An isoleucine juts from a glycine-rich loop of this Micrococcales metalloprotease, offering a greasy foothold beside a set of β-strands. The starting nanobody was modelled sitting over it.

Target sequence: MKLTIIRAGGIAGIVARTELDQQALPKSAAKDFAGEVSRARLSDQPPPPPDVPRPDTQLYELNLEWTGREVTARYTDDSLPEDVRLLVAWVDSRPERVESIEL

Starting nanobody: QVQLVESGGGLVQAGGSLRLSCAASGFTLSRYIVGWYRQAPGKQRELVAAIIYNGNSAYADFVEGRFTISRGNAKNTVYLQMNSLSVEDTAVYYCATLLLGAPALGLDYWGQGTQVTVSS

Here is the predicted structure of the unmutated complex.
């Protein structure tokens, strides 16, 4: 199981990418990761709204991959569910995450 | 007191080089994205280059390999080496920080800017 978080938009103009592979985690943390992903209910999200016209809107895209399966969920800064926010915060706390930027 | 301070701007002939510095005081850059931005008179501010704590960096297309962003070793300083400068690079250059992992990628701290003027 691998989660990719993309944060884009806002006034910064930077695209930030955070990746976490479950196989990179210690066994107890891998279990906690699965719990956070399950609570976030990424597959149950409604279709994303059309592209937002407001130029300073912060955008989130979460892509979750298993063997042969993939779910993508998209949010704005004001539509981010609490359990998704907690998942993002949990991933951001992990030293095993891989971070990169692009313009 | 929390500050970003840019330095190294000045007047240079086309084809020349400048090295800009962005120094943080009152906080550490270890968890921040640091971006260099520029603004020419009558134009919108634009992103030039950015770097994160792990050394991963990115550049705007107009840089075309002429600029290099880097981080000082154990220091709270980020550099922008600018080579092959042209008149189109004339602007006020700003550094700014973004806290990676914040709820929104907002700009947390800005410097005062340093003027770069390229004469033909």
């Amino acid at each position: 199981m691998k989660l990719t978080i993309i944060r884009a938009g806002g006034i910064a103009g930077i695209v930030a990418r955070t990746e976490l592979d479950q196989q990179a985690l210690p066994k107890s943390a891998a279990k906690d990761f699965a719990g956070e992903v399950s609570r976030a209910r990424l597959s149950d999200q409604p279709p994303p709204p059309p592209d937002v016209p407001r130029p300073d809107t912060q955008l989130y895209e979460l892509n979750l991959e298993w063997t042969g399966r993939e779910v993508t969920a998209r949010y704005t800064d004001d539509s981010l569910p609490e359990d998704v926010r907690l998942l993002v915060a949990w991933v951001d706390s992990r030293p095993e995450r891989v971070e990169s930027i692009e313009l | 007191q929390v500050q970003l301070v840019e330095s190294g701007g000045g007047l240079v002939q086309a084809g020349g080089s400048l090295r800009l510095s962005c120094a943080a005081s009152g906080f550490t850059l270890s968890r921040y994205i640091v971006g260099w931005y520029r603004q020419a008179p009558g134009k919108q501010r634009e992103l030039v280059a950015a770097i994160i704590y792990n050394g991963n960096s990115a550049y705007a297309d107009f840089v075309e390999g002429r600029f290099t962003i880097s981080r000082g070793n154990a220091k709270n300083t980020v550099y922008l080496q600018m080579n092959s400068l042209s008149v189109e690079d004339t602007a006020v250059y700003y550094c700014a920080t973004l806290l990676l992992g914040a709820p929104a990628l907002g700009l947390d701290y800005w410097g005062q800017g340093t003027q770069v003027t390229v004469s033909s």

All structures and binding changes described here were computed, and none was checked by experiment. Numbering runs sequentially along each chain, without an antibody scheme.

That isoleucine, target Ile14, met binder Ile33, Leu47, Ala50 and Leu98. Of the nanobody's binding loops, CDR2 lay along target residues Glu99 to Leu103, while CDR3 reached target Arg7, Gln58 and Tyr60. This nanobody was the first working design.

## Trial 1: I33T + Y53L + L98F

Binder Ile33 had rested against target Ile14 and Ile101, binder Tyr53 had hydrogen-bonded to target Glu99, and binder Leu98 had covered target Ala12 and Ile14. Together, the swaps were predicted to impair binding and were dropped.

No reliable pose emerged. A more polar side chain beside the isoleucines, a missing hydroxyl or a bulky ring could each have contributed.

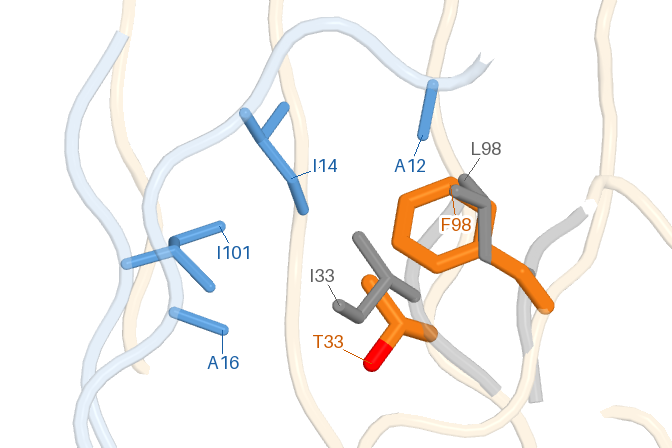
L98F and I33T near target Ala12, Ile14 and Ile101, with old side chains gray, new ones orange and target residues blue. Here and below, any dashes link polar atoms that lie close in one sampled model; the discussion ignores those that don't recur across predictions.

## Trial 2: I51A + N56W

In CDR2, Ile51 had only grazed target Ile101, whereas Asn56 had bonded to that residue's backbone and leaned on target Ser100. The pair was predicted to impair binding severely and was discarded.

The variant could not be placed with confidence. Tryptophan may have been too large to lie along the strand, or alanine may have left the loop poorly supported.

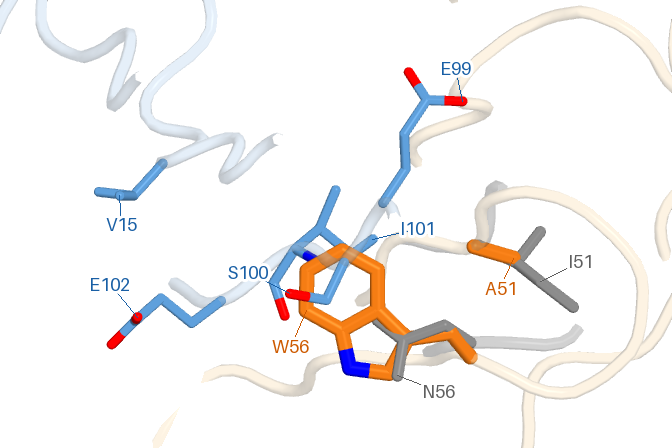
N56W and I51A, laid onto the earlier design's pose, beside target Ser100 and Ile101.

## Trial 3: I51F + G101A

Both binder residues had been peripheral: Ile51 brushed target Ile101, and Gly101 in CDR3 brushed target Arg7 and Asp92. Predicted binding was essentially unchanged, so the working design stayed.

Phe51 remained marginal. The Ala101 backbone bonded to target Arg7 and CDR3 gained other contacts, but binder Tyr53 and Asn54 let go of target Glu99. Gains in one loop may have cancelled losses in the other.

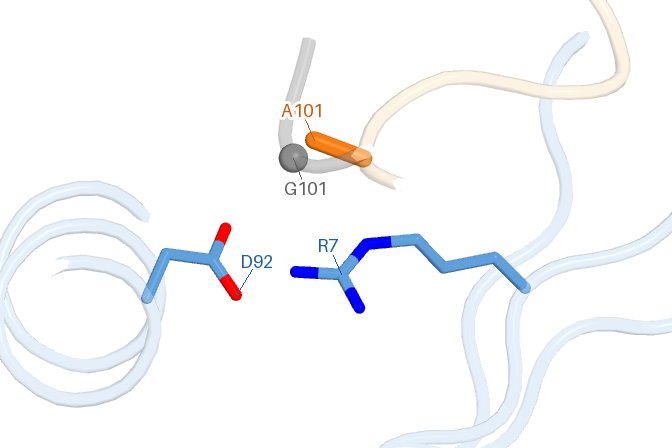
G101A beside target Arg7 and Asp92.

## Trial 4: P103Y + A104G

In CDR3, the Pro103 backbone had hydrogen-bonded to target Tyr60, and Ala104 had touched target Gln58. These swaps were predicted to improve binding, and both entered the working design.

Tyr103 kept the backbone bond and lay against target Arg85, while Gly104 added its own backbone bond to target Tyr60. Binder Leu100 settled on target Arg7 and Ala16, and binder Gly101 bonded to that arginine, though binder Ile33 and Leu105 lost some packing. An aromatic ring suits arginine's flat surface, and glycine may have let the loop bend closer, but neither swap was tested alone.

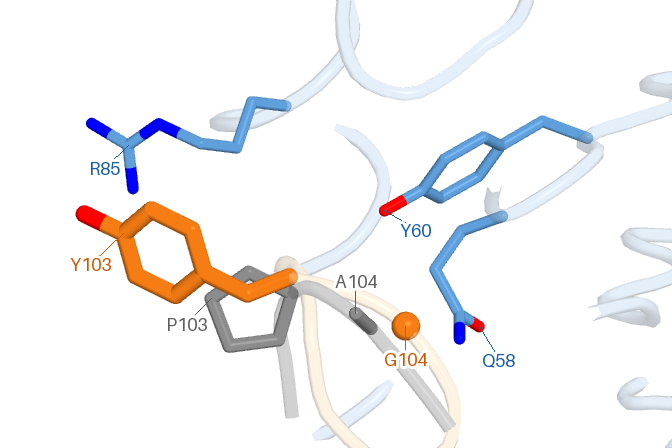
P103Y and A104G with target Gln58, Tyr60 and Arg85.

## Trial 5: A50M + G101E + G104T

Ala50 in CDR2 had sat against target Ile14, and the backbones of binder Gly101 and Gly104 had bonded to target Arg7 and Tyr60, respectively. The combination was predicted to impair binding greatly and was set aside.

Without a dependable pose, the cause stayed uncertain. Each swap enlarged a small interface residue, making crowding plausible.

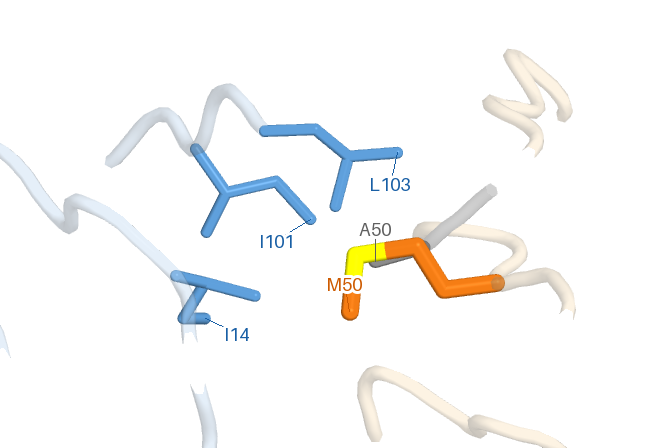
A50M among target Ile14, Ile101 and Leu103.

## Trial 6: Y53N + L100F + Y103F

Binder Tyr53 had held target Glu99, binder Leu100 had spanned target Arg7 and Ala16, and binder Tyr103 had engaged target Tyr60 and Arg85. Changing them was predicted to impair binding, and the working design stood.

Both phenylalanines preserved their predecessors' contacts, but Asn53 scarcely reached target Glu99. Binder Ala102 also shifted from target Val88 and Ala89 to Arg85. The shorter reach at position 53 or this slide along the helix could explain the decline.

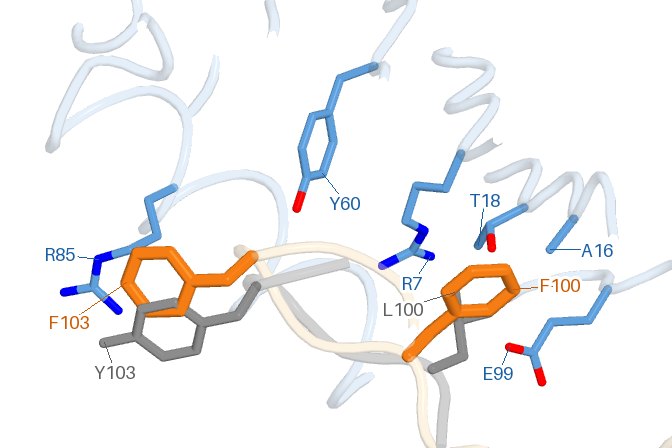
L100F and Y103F near target Arg7, Ala16, Tyr60 and Arg85.

## Trial 7: I52N + G101D + L105Y

Binder Ile52 had touched target Glu99 and Ile101, and binder Gly101 had bonded to target Arg7. In CDR3, Leu105 had covered target Ala12 and Ile14, its backbone bonded to target Gln58. This set was predicted to impair binding and was not kept.

Tyr105 added hydrogen bonds to the target backbone at Ile14 and Ala16. However, Asp101 lost the bond to target Arg7 despite its complementary charge, and binder Asn52 and Asn54 lost contacts with target Glu99. Those losses apparently outweighed the new bonds.

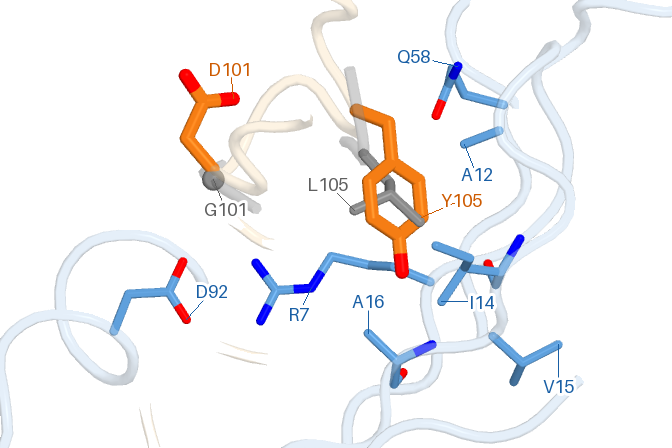
L105Y and G101D with target Arg7, Ile14, Ala16 and Asp92.

## Trial 8: T28S + I52L + G101N

Thr28 in CDR1 had made no lasting target contact. Binder Ile52 had lain on target Glu99 and Ile101, and the binder's Gly101 backbone had held target Arg7. The swaps were predicted to improve binding, and all were carried forward.

Leu52 extended its packing to target Ser100, Asn101 retained the backbone bond, and binder Tyr103 gained a hydrogen bond to target Arg85. Leucine branches farther from the backbone than isoleucine and may have fitted the strand better, although its share of the gain was not isolated.

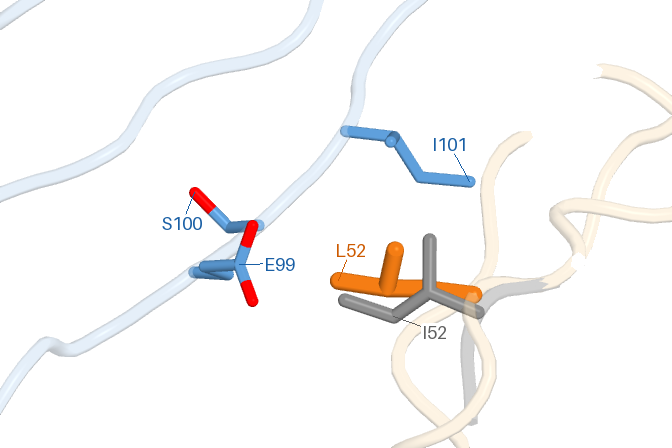
I52L against target Glu99, Ser100 and Ile101.

## Trial 9: G104L

Binder Gly104 had bonded through its backbone to target Tyr60. Leucine here was predicted to impair binding sharply, so glycine stayed.

Leu104 touched target Gln58 but lost the bond, and neighbouring binder Leu105 came off target Ala12 and Ile14. Making room for a side chain probably displaced this stretch of CDR3.

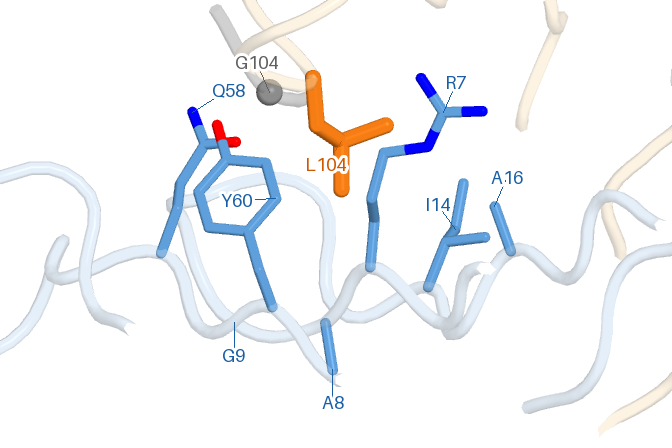
G104L near target Ile14, Gln58 and Tyr60.

## Trial 10: N56S + L105N

Binder Asn56 had contacted target Ser100 and the Ile101 backbone, while binder Leu105 had linked target Ala12, Ile14 and Gln58. Replacing both was predicted to impair binding heavily, and neither swap was retained.

Ser56 reproduced the old contacts. Asn105 made no persistent ones, and binder Leu100 slipped off target Arg7. Losing the hydrophobic side chain at 105 was therefore the likelier cause.

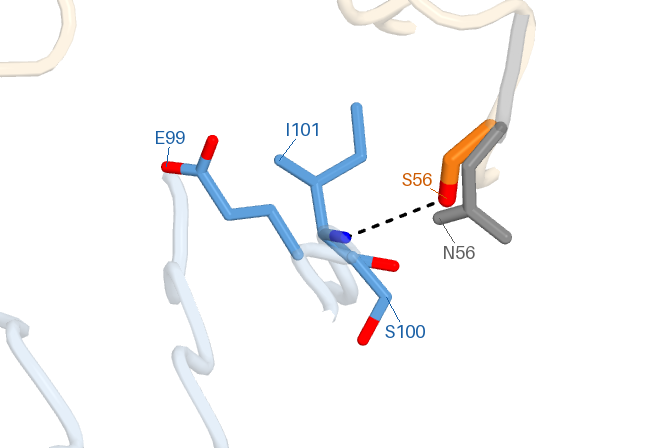
N56S alongside target Glu99, Ser100 and Ile101.

## Trial 11: G104S

This swap put a small polar side chain on binder Gly104, the backbone partner of target Tyr60. It was predicted to impair binding severely and was dropped.

Ser104 only skimmed target Gln58 and Tyr60, and binder Ala102 also lost its backbone bond to that tyrosine. Since even serine disturbed these bonds, the loop probably depended on glycine's tiny size or unusual backbone freedom.

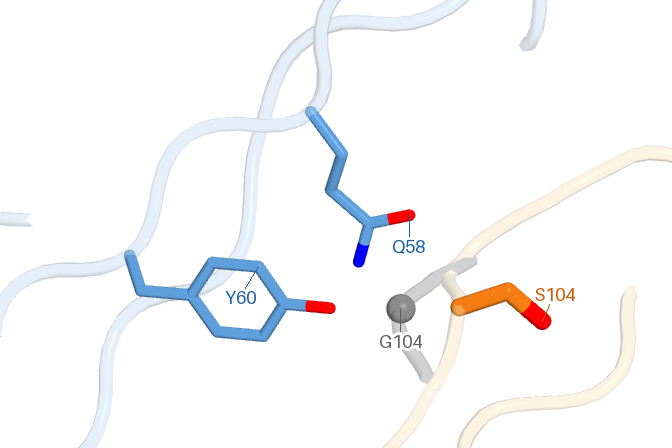
G104S beside target Gln58 and Tyr60.

## Trial 12: L100Y

Binder Leu100 had nestled against target Arg7 and Ala16. With tyrosine predicted to impair binding greatly, leucine remained.

Tyr100 kept only the arginine contact. Binder Asn101 lost its bond to target Arg7, and binder Asn56 released target Ser100 and Ile101. Phenylalanine had kept both local contacts in trial 6, so the added hydroxyl may have been hard to accommodate, shifting the nanobody.

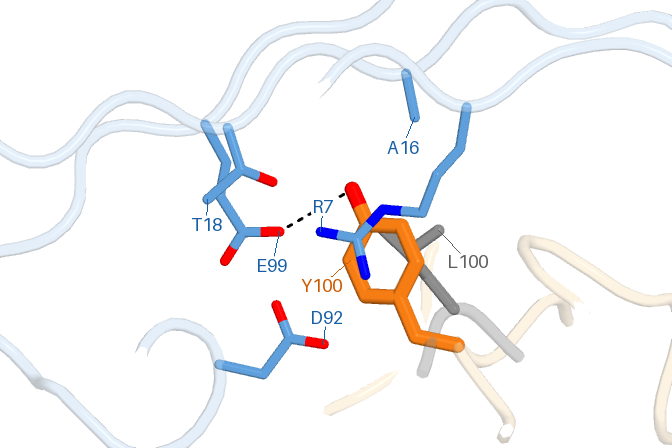
L100Y among target Arg7, Ala16, Thr18 and Glu99.

## Trial 13: A58F

Ala58 in CDR2 had been tucked against target Ile101, Glu102 and Leu103. Phenylalanine was predicted to impair binding by a wide margin and was not adopted.

No trustworthy pose was found. Most likely, alanine already filled the available space and a ring pushed the surfaces apart.

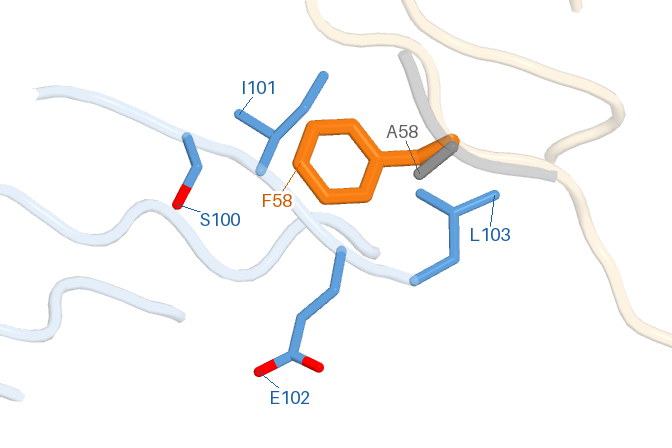
A58F, laid onto the earlier design's pose, by target Ile101, Glu102 and Leu103.

## Trial 14: I33L + L100D

By now Ile33 in CDR1 only brushed target Ile14 and Ile101, while binder Leu100 still rested on target Arg7 and Ala16. The pair was predicted to impair binding strongly and was discarded.

Leu33 packed against both isoleucines, but Asp100 had no stable partner. Binder Leu47, Ala50 and Asn56 also lost packing, despite some new contacts across the interface. A short, charged side chain probably could not replace leucine's nonpolar surface, even near an arginine.

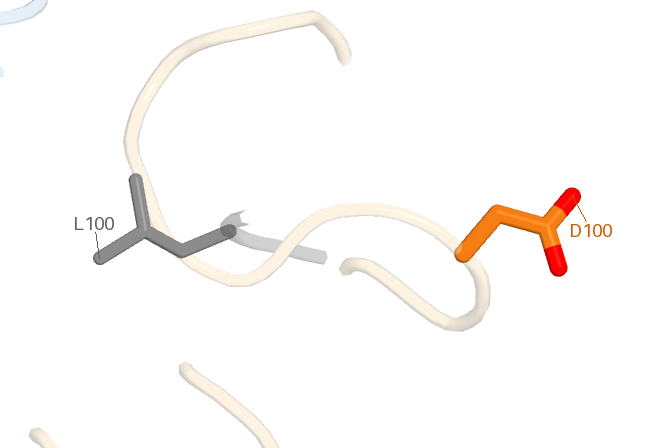
L100D, with the old binder laid onto the new pose and no target residue close enough to draw.

## Trial 15: N56P + Y103L

Binder Asn56 had touched target Ser100 and bonded to the target's Ile101 backbone. Binder Tyr103 had bonded to target Tyr60 and Arg85, also lying against the latter. These swaps were predicted to impair binding severely, leaving the working design unchanged.

Pro56 hardly met the strand, and binder Asn54 lost its bond to target Glu99. Leu103 kept only the backbone bond to target Tyr60. Both loops gave up contacts, so either swap could have been responsible.

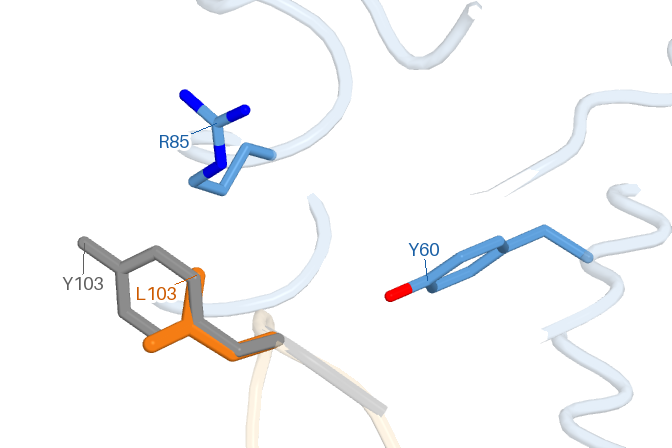
Y103L with target Tyr60 and Arg85.

## Trial 16: L98V

Near the base of CDR3, Leu98 had pressed on target Ala12 and Ile14. Shortening it to valine was predicted to improve binding, and the swap joined the working design.

Val98 kept both contacts. Binder Leu105 moved from those same residues to target Ala8, and binder Leu47 left target Ile14. A smaller hydrophobe may have eased crowding around the loop, though the contacts alone did not explain the gain.

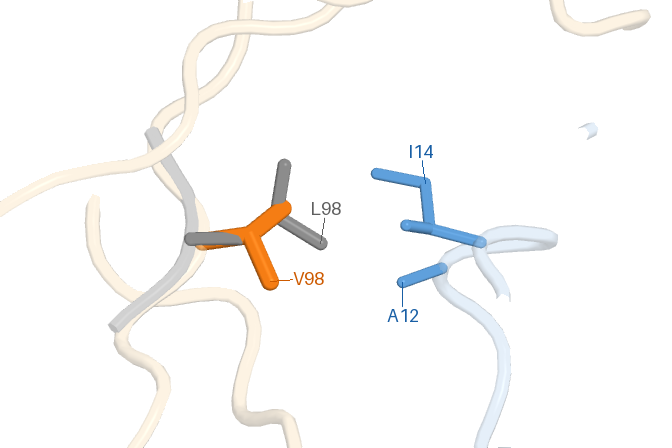
L98V against target Ala12 and Ile14.

## Trial 17: Y59S + G104D

Tyr59 in CDR2 had just grazed target Leu103, and binder Gly104 had bonded to target Tyr60. The pair was predicted to impair binding greatly and was rejected.

Ser59 stayed marginal, while Asp104 lost the bond and merely brushed target Gln58. Binder Ile33, Leu47 and Asn54 lost contacts too. Given trials 9 and 11, removing glycine was the probable cause.

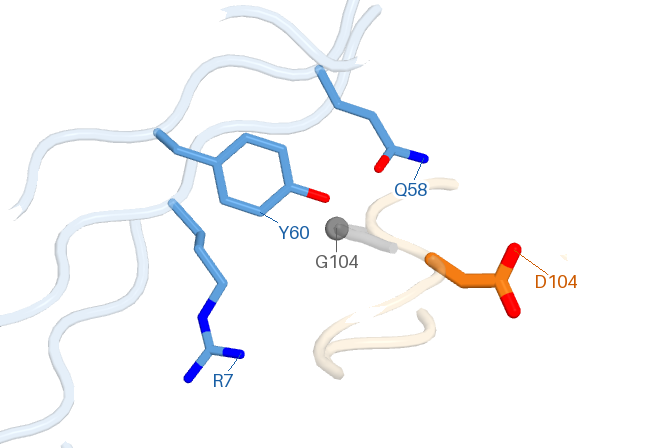
G104D near target Arg7, Gln58 and Tyr60.

## What this target wants

The best design came from trial 16 and carried T28S + I52L + L98V + G101N + P103Y + A104G. Its interface was modelled confidently, and it was predicted to bind far better than the start.

Final nanobody: QVQLVESGGGLVQAGGSLRLSCAASGFSLSRYIVGWYRQAPGKQRELVAAILYNGNSAYADFVEGRFTISRGNAKNTVYLQMNSLSVEDTAVYYCATVLLNAYGLGLDYWGQGTQVTVSS

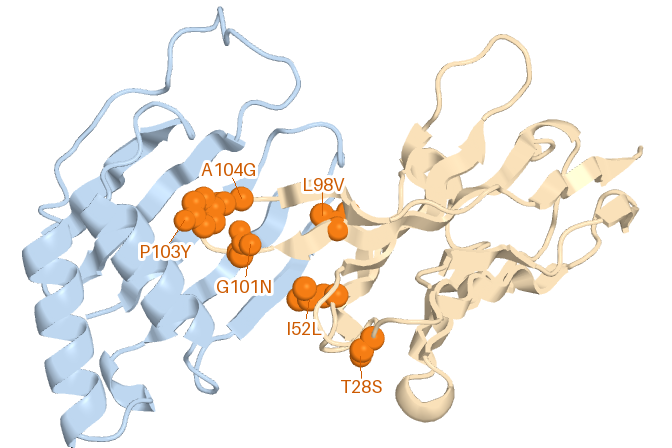
The final complex, with the target pale blue, the binder pale orange and side chains that differ from the start as orange spheres.

The predictions favored a CDR3 whose backbone did much of the hydrogen bonding, with binder Asn101 meeting target Arg7 and binder Ala102, Tyr103 and Gly104 meeting target Tyr60. Glycine was strongly preferred at 104, and tyrosine at 103 offered target Arg85 both a ring and a hydrogen bond.

They also favored modest hydrophobes on the binder: valine at 98 for target Ala12 and Ile14, leucine at 100 and 105 around target Arg7, and alanine at 58 and probably 50. Along the target's last strand, the preferred CDR2 combined Leu52 and Asn56 for packing with Tyr53 and Asn54 for hydrogen bonds to target Glu99, though that evidence came from combined swaps.

The predictions argued against leucine, serine or aspartate at binder position 104, a ring at 58 and tyrosine at 100. Variants that traded binder Leu100 or Leu105 for a short polar residue also fared poorly, as did every variant that placed an acid at 100 or 101, beside target Arg7.